# Fitting a minibinder to a NUDIX hydrolase

A phenylalanine sat on a helix of the target, a NUDIX hydrolase from Criibacterium bergeronii, offering its greasy ring to a binding partner. Beside it lay a stretch of β-sheet, and a 71-residue minibinder reached across both.

Target sequence: MTTEDYKNETMEPVISEKKIYTGKYISLKVQTVEKSSGYTQREIITHPGTLCLILLTDENKLVMNRIYRKAAETFSLEVLSRQVRASESYFDTIINEAQKNLGYEVIDLTPIYNNYASINYSTEKVYTFIAKGKKIKDVVAPFDVQILEVGLDELLDDKYSREIIDSKTVLAINYLKSNKDNF

Starting binder: GDSADDPFAHLSPEERKAPLDAIRNEYNFNRLAAASEALGGFGSGFSVTASDLKDISDSEAIAYYKAERRR

This is the structural model for those sequences.
Amino acid sequence: MTTEDYKNETMEPVISEKKIYTGKYISLKVQTVEKSSGYTQREIITHPGTLCLILLTDENKLVMNRIYRKAAETFSLEVLSRQVRASESYFDTIINEAQKNLGYEVIDLTPIYNNYASINYSTEKVYTFIAKGKKIKDVVAPFDVQILEVGLDELLDDKYSREIIDSKTVLAINYLKSNKDNF
Amino acid sequence: GDSADDPFAHLSPEERKAPLDAIRNEYNFNRLAAASEALGGFGSGFSVTASDLKDISDSEAIAYYKAERRR
Repeated sequence: MTTEDYKNETMEPVISEKKIYTGKYISLKVQTVEKSSGYTQREIITHPGTLCLILLTDENKLVMNRIYRKAAETFSLEVLSRQVRASESYFDTIINEAQKNLGYEVIDLTPIYNNYASINYSTEKVYTFIAKGKKIKDVVAPFDVQILEVGLDELLDDKYSREIIDSKTVLAINYLKSNKDNF
Repeated sequence: GDSADDPFAHLSPEERKAPLDAIRNEYNFNRLAAASEALGGFGSGFSVTASDLKDISDSEAIAYYKAERRR
């Protein structure tokens, strides 16, 4: 068996596909795929992706969003994020949304992570950026959104540990711990 | 690449825009992330501006997409 033969057989050619649900944000499909041991089904959630921003103020505070997450039925304290939209530049979107919706000028914008959110069943990729932010105007947040500036030292304390339940936020805080000499 | 190797050949020109732009976004993200890391990462003086983005062609985007899937 050649390496190319191994790759082709392992890539699970799609025999058929059924679209189960098409929603506003996600879609669910089931593929019947061929393996060397026969056929199997793969449940796949299609999602356009997520832009994630680690935004640090001049006072080394992390700009965060406290949001109710229906799937977890609880509040989650998270780094800033929003869903990818078709054909929008990721860099421009981050810069413009931070200024327009939150009142921060984005400085030193740096892409750091490109990872799948839940690779075993979802196409969702998370594109994580880090930047410094300077508050240039006050903006009224949407009704169901609470924007906070949280001290980096306080995040390392247990005060917020029960609210940090989101994987991209856990990853962001660990990035900040590992790279704090660069702030 | 040729149309036989084009994963989006079944899409109309209008339908192709979204997936190709997503590939361009990923291309720029990964390229600039690697460039930043080579220069010391966040805080090293490296900063991305709109002028740092490359507007690669459809054929270049497809070639990039296929190369990433083969690695």

Every structure and outcome here came from computer prediction, and none was tested by experiment.

That ring was the target's Phe91, and the binder's Leu32, Val48 and Leu53 gathered around it. The binder's first helix crossed the sheet, while the loop after it followed the strand carrying the target's Leu109 to Asn114. Each new design was made from, and compared with, the best so far, called the working design.

## 1. A22E

Incorporating A22E left predicted affinity about the same. Ala22, on the binder's first helix, had only grazed the target's Tyr90. Glutamate reached a little farther, brushing the target's Pro48 too, but found no charged partner. Nearby, the binder's Glu26 lost its hydrogen bond to Tyr127. The starting binder remained the working design.

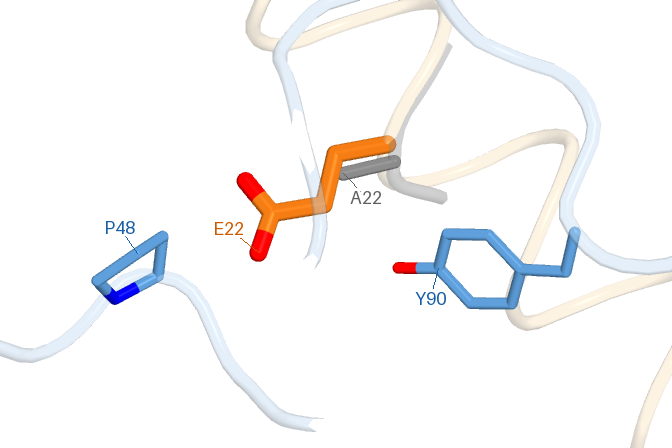
A22E near the target's Pro48 and Tyr90, with the old side chain in gray, the new one in orange and target residues in blue. These views use one predicted model apiece and draw its polar contacts as dashes; the text goes by what most predictions agree on, which may be fewer bonds.

## 2. V48Y

When it came to V48Y, predicted binding got better. The binder's Val48, in the loop, had rested against the target's Phe91 and shared a backbone hydrogen bond with Leu109. Tyrosine gave up that bond, but kept Phe91, reached Ile95 and hydrogen-bonded to Asp92. A ring probably covered this hydrophobic face of the target helix more fully than valine could. V48Y entered the working design.

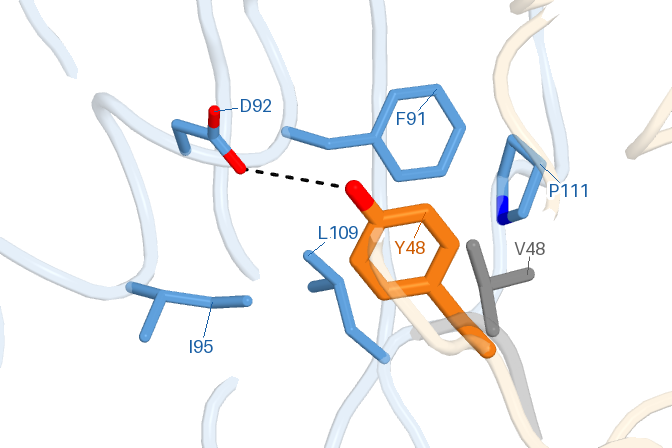
V48Y among the target's Phe91, Asp92, Ile95, Leu109 and Pro111.

## 3. F29Y, F42L and F46M

On this prediction, F29Y, F42L and F46M together made binding far weaker. The binder's Phe29 had lain across the sheet, between the target's Pro111, Tyr127, Phe129 and their neighbors. In the loop, Phe42 had met the target's Ile130 through Lys132 and Phe183, while Phe46 covered Thr110 and Pro111.

The variant could not be placed on the target reliably, so there were no new contacts to interpret. Disturbing three aromatic contacts at once may have been too much, but no single substitution could be blamed. All were discarded.

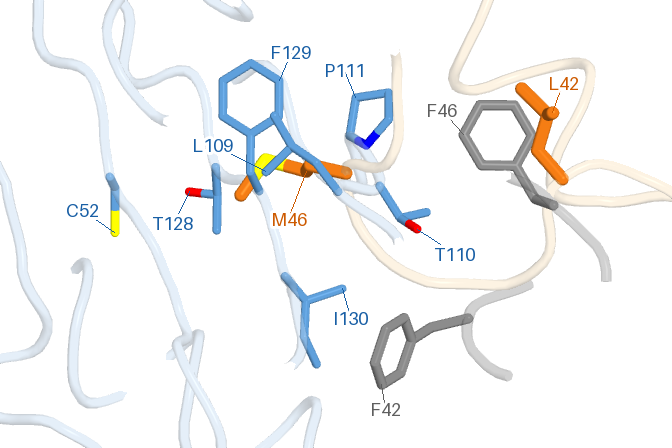
F42L and F46M, with the variant overlaid on the earlier pose near the target's Thr110, Pro111 and Ile130.

## 4. A33L, S47R and A50R

Incorporating A33L, S47R and A50R boosted predicted affinity. On the binder's helix, Leu33 kept alanine's contact with the target's Pro111 and extended to Ile112. In the loop, Ser47 had merely skimmed the target's Asp108, and Ala50 had made no lasting contact. The new arginines formed salt bridges, Arg47 with Asp108 and Arg50 with Asp92.

Both the added hydrophobic contact and the charge pairing were plausible contributors, though their shares could not be separated. All three were carried forward.

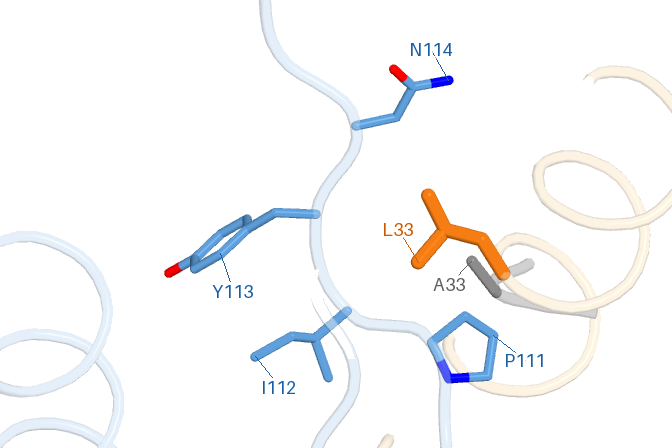
A33L beside the target's strand from Pro111 to Asn114.

## 5. F42Y, F46L and R50F

With F42Y, F46L and R50F, predicted binding got much worse. The binder's Tyr42 held none of the contacts phenylalanine had made around the target's Ile130 and Phe183. Leu46 left Thr110 and Pro111 and only brushed Ile112 and Tyr113. Phe50 could not replace the salt bridge to Asp92 and found no other partner. The loop appeared to have lost much of its grip, for reasons that could lie with any of the three. The working design was unchanged.

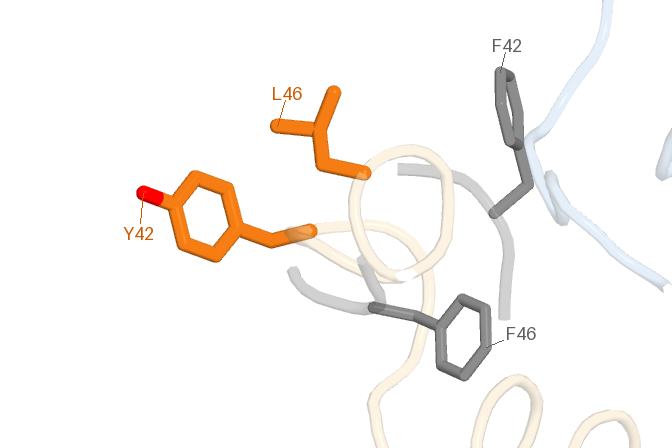
F42Y and F46L, with the old binder overlaid on the new pose and no target residue near enough to draw.

## 6. H10W and A22E

The pairing of H10W and A22E was predicted to weaken binding. Binder position 10, in the opening loop, made no lasting target contact as either histidine or tryptophan. Glu22 again just grazed the target's Tyr90, and the binder's Glu26 again lost its hydrogen bond to Tyr127. Since that loss had also accompanied a neutral result in design 1, the contacts did not explain the decline. Neither substitution was kept.

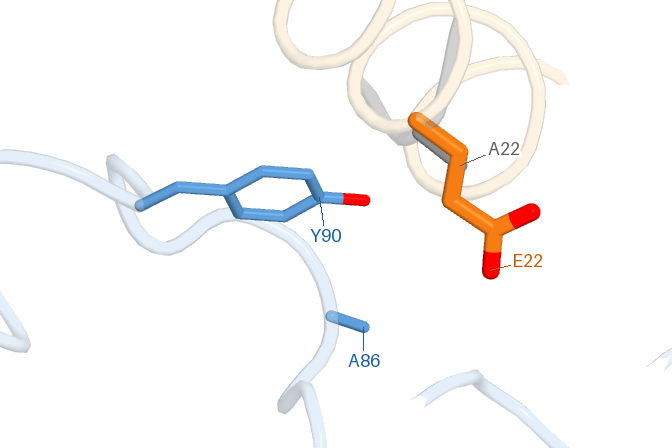
A22E near the target's Ala86 and Tyr90.

## 7. F29W

Incorporating F29W reduced predicted affinity. Tryptophan retained the sheet contacts of the binder's Phe29 and added the target's Phe91 and Thr128. However, the binder's Glu26 and Asn30 both lost their hydrogen bonds to the target's Asn114. The larger ring may have nudged these polar neighbors out of position, costing more than the extra contact was worth. Phe29 stayed.

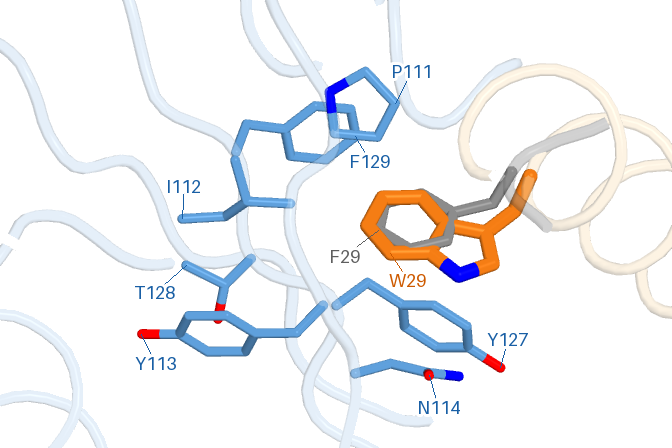
F29W against the target's Pro111 to Asn114 and Tyr127 to Phe129.

## 8. P7A and A18E

As for P7A and A18E, predicted binding stayed roughly where it was. Binder position 7, in the opening loop, had no persistent target contact before or after. Position 18, on the first helix, skimmed the target's Ala86 as either alanine or glutamate. Both seemed too peripheral for these substitutions to matter, and neither was adopted.

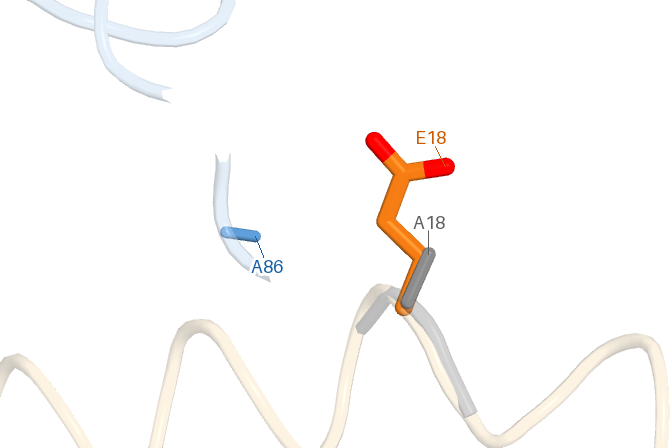
A18E next to the target's Ala86.

## 9. E26D and Y48W

On this prediction, E26D with Y48W made binding stronger. The binder's Asp26 did everything glutamate had done, hydrogen-bonding to the target's Asn114 and Tyr127 and forming a salt bridge with Lys125. Trp48 kept tyrosine's contacts with Phe91 and Ile95, and also lay against Leu109 and hydrogen-bonded to its backbone.

Tryptophan offers both a broad ring and an NH donor, a good match for hydrophobic side chains beside a strand backbone. The shorter acid might also have helped by being less flexible. Neither was tried alone, and both joined the working design.

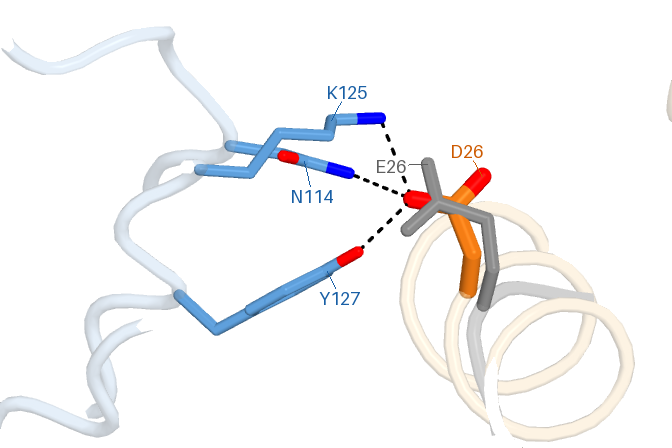
E26D with the target's Asn114, Lys125 and Tyr127.

## 10. F42N

Incorporating F42N lowered predicted affinity. The binder's Phe42 had nestled against the target's Ile130, Ala131, Lys132 and Phe183, whereas asparagine touched only Asn182. A new backbone hydrogen bond from the binder's Gly41 to Tyr175 came with it, but Trp48 lost its packing against Leu109. A small polar amide was probably a poor cover for this largely hydrophobic patch, and Phe42 was retained.

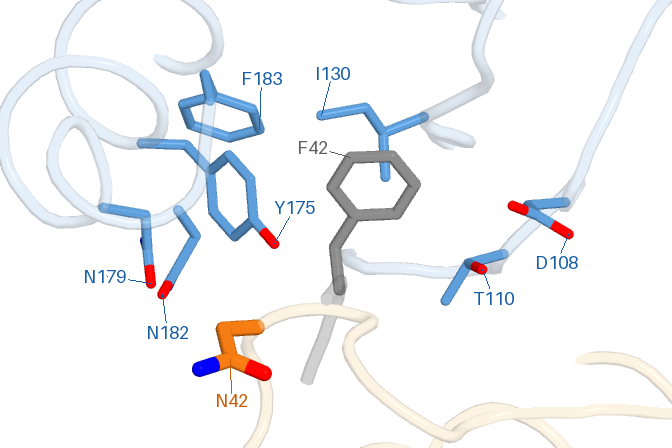
F42N near the target's Ile130, Tyr175, Asn182 and Phe183.

## 11. A18V, D26I and L33F

When it came to A18V, D26I and L33F, all on the binder's first helix, predicted binding got far worse. Val18 pressed more closely against the target's Ala86, and Phe33 met Pro111 and Ile112 just as leucine had. Ile26 still touched Tyr127 but could make neither aspartate's hydrogen bonds nor its salt bridge to Lys125. That loss was the likeliest cause, although D26I was not isolated. The set was dropped.

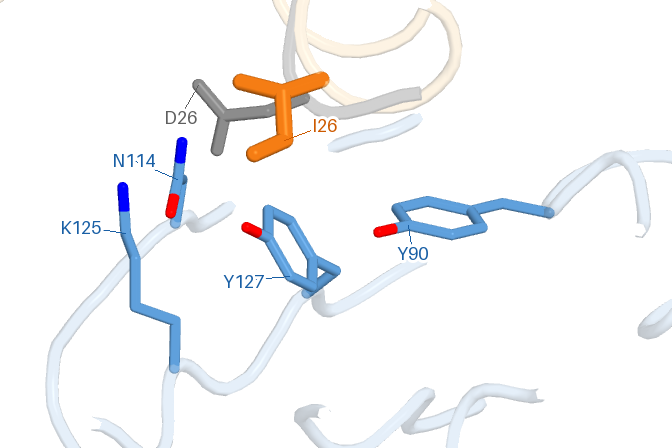
D26I among the target's Tyr90, Asn114, Lys125 and Tyr127.

## 12. F29T

F29T was predicted to make binding weaker. Of the broad stretch of sheet that the binder's Phe29 had covered, threonine reached only the target's Tyr127. The binder's Leu33 picked up Tyr113, apparently too little to compensate. Taken with F29W, this suggested a site with a preferred size, underfilled by threonine and crowded by tryptophan. The working design kept phenylalanine.

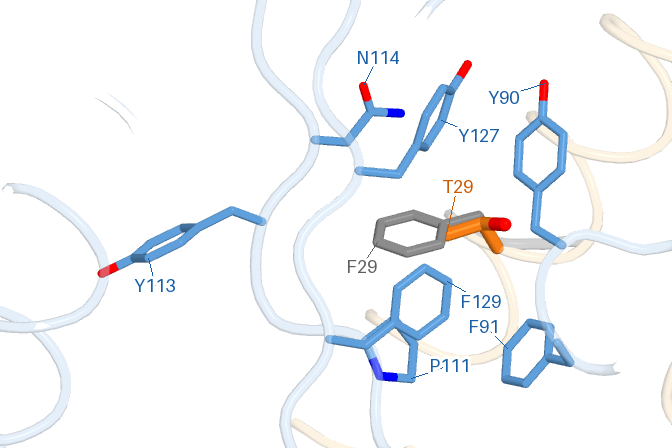
F29T facing the target's Pro111, Tyr113, Asn114, Tyr127 and Phe129.

## 13. N25Q, D26I and F46Y

Incorporating N25Q, D26I and F46Y sharply reduced predicted affinity. The binder's Asn25 had hydrogen-bonded to the target backbone at Glu88 and Tyr90, and the longer glutamine kept only the Tyr90 bond. Ile26 again forfeited the polar links to Asn114, Lys125 and Tyr127, while Tyr46 lost phenylalanine's contact with Thr110. New hydrogen bonds from the binder's Lys17 and Asp21 to Ser87 evidently did not offset these combined losses. None of the substitutions was kept.

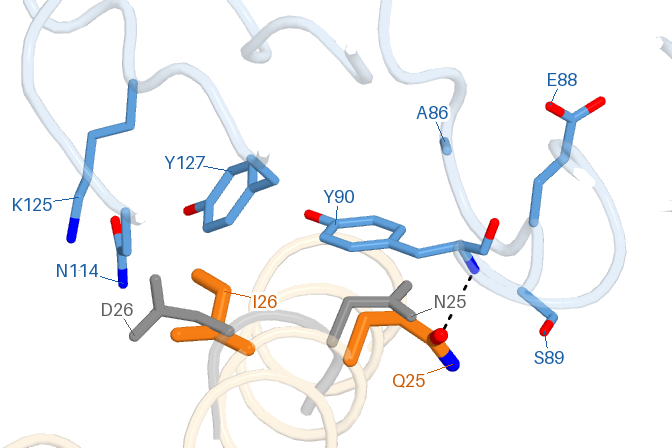
N25Q and D26I near the target's Glu88, Tyr90, Asn114, Lys125 and Tyr127.

## 14. F8L, L33A and W48Y

With F8L, L33A and W48Y, predicted binding got worse. Binder position 8 had no regular contact with the target either way, and the other two substitutions restored earlier residues. Ala33 kept the target's Pro111 but fell short of Ile112. Tyr48 hydrogen-bonded to Asp92 but lost both the packing and the hydrogen bond at Leu109. The result fitted a preference for the larger side chains without showing which mattered, and the working design stood.

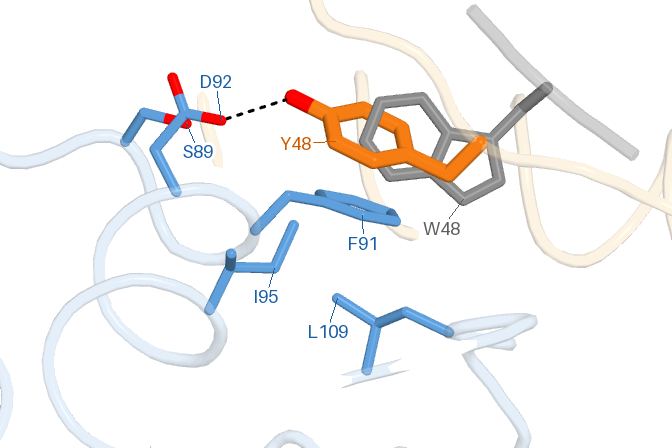
W48Y beside the target's Phe91, Asp92, Ile95 and Leu109.

## 15. L33M

On this prediction, L33M made binding little different. Like the binder's Leu33, methionine lay against the target's Pro111 and Ile112. It also reached Tyr113, while the binder's Phe46 slipped off Thr110. This part of the strand seemed to accept either medium-sized hydrophobic side chain, and leucine remained.

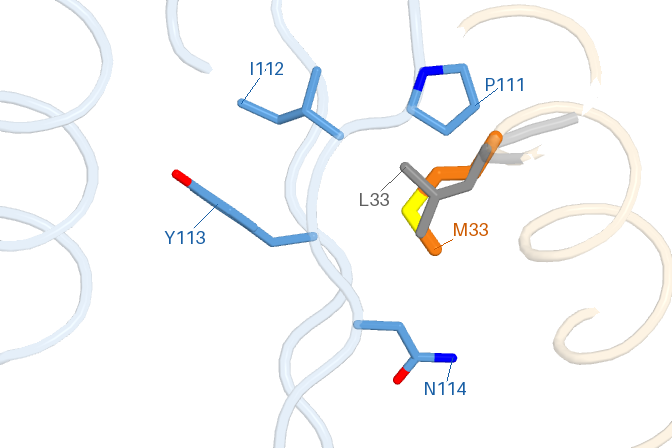
L33M along the target's Pro111, Ile112, Tyr113 and Asn114.

## 16. D26L and R47L

Incorporating D26L and R47L greatly reduced predicted affinity. The binder's Asp26 had paired with the target's Lys125 and hydrogen-bonded to Asn114 and Tyr127, while Arg47 had paired with Asp108. Leucine can fill neither role, and no trustworthy bound arrangement emerged. Every design with a hydrophobic residue at 26 had now fared far worse, though always alongside other substitutions. Both charged residues stayed.

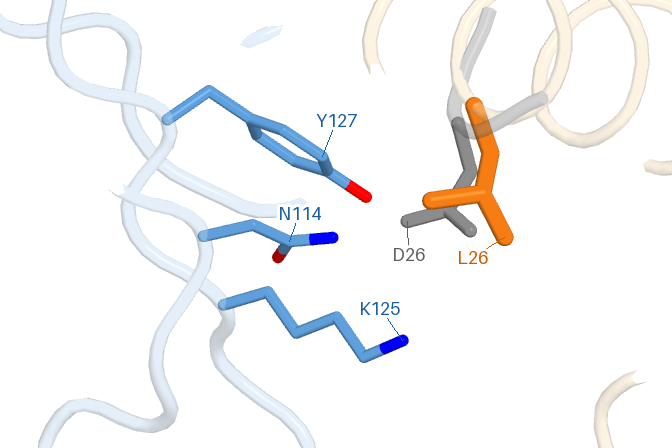
D26L near the target's Asn114, Lys125 and Tyr127.

## 17. L32M

For L32M, predicted binding got worse. Leu32, on the binder's helix, had leaned on the target's Phe91, whereas methionine left that ring and only grazed Pro111. The binder's Asn25 also lost its hydrogen bond to the Tyr90 backbone, and Trp48 its packing against Leu109. Branched leucine probably held the cluster around Phe91 together better than the more flexible methionine. It was retained.

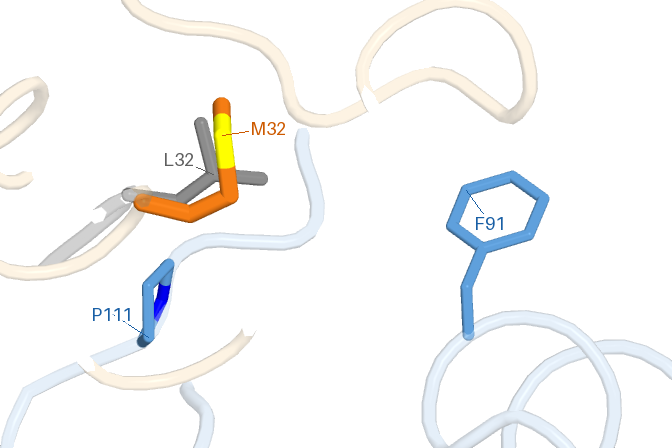
L32M near the target's Phe91 and Pro111.

## What this target wants from a binder

Design 9 was the best overall, differing from the start by E26D, A33L, S47R, V48W and A50R. It was predicted to bind far better than the starting binder, with a confidently modelled interface.

Final binder: GDSADDPFAHLSPEERKAPLDAIRNDYNFNRLLAASEALGGFGSGFRWTRSDLKDISDSEAIAYYKAERRR

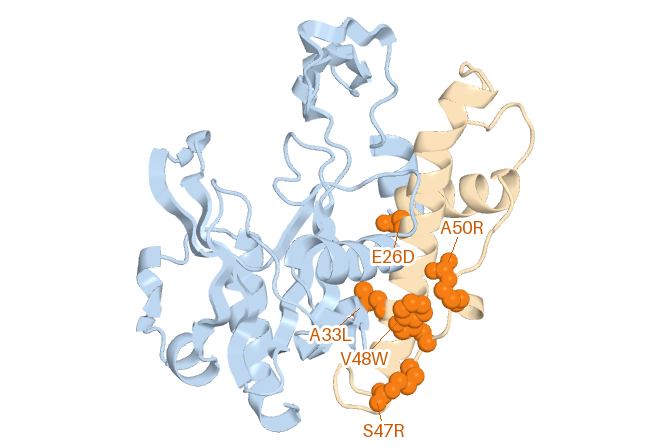
The final complex, with the target in pale blue, the binder in pale orange and side chains that differ from the start as orange spheres.

The predictions favored hydrophobic side chains matched to each patch. Around the target's Phe91, that meant leucine at binder position 32 and a large aromatic at 48, where tryptophan also engaged Leu109. On the sheet, they favored phenylalanine at 29 and leucine or methionine at 33, and in the loop, phenylalanine at 42 against Ile130 and Phe183. The binder's Phe46 was replaced only in combinations, all of which fared poorly.

The favored polar arrangement placed an acid at binder position 26, facing the target's Asn114, Lys125 and Tyr127. The binder's Asn25 and Asn30 supplied further hydrogen bonds, and arginines at 47 and 50 met the target's Asp108 and Asp92. Support for these came from contacts and combined substitutions, so their individual worth was less certain.

The predictions argued against shrinking or enlarging the binder's Phe29, putting a small polar residue at 42, swapping Leu32 for methionine, or trading charged partners for hydrophobic ones. The substitutions tried in the opening loop and at positions 18 and 22 showed no benefit.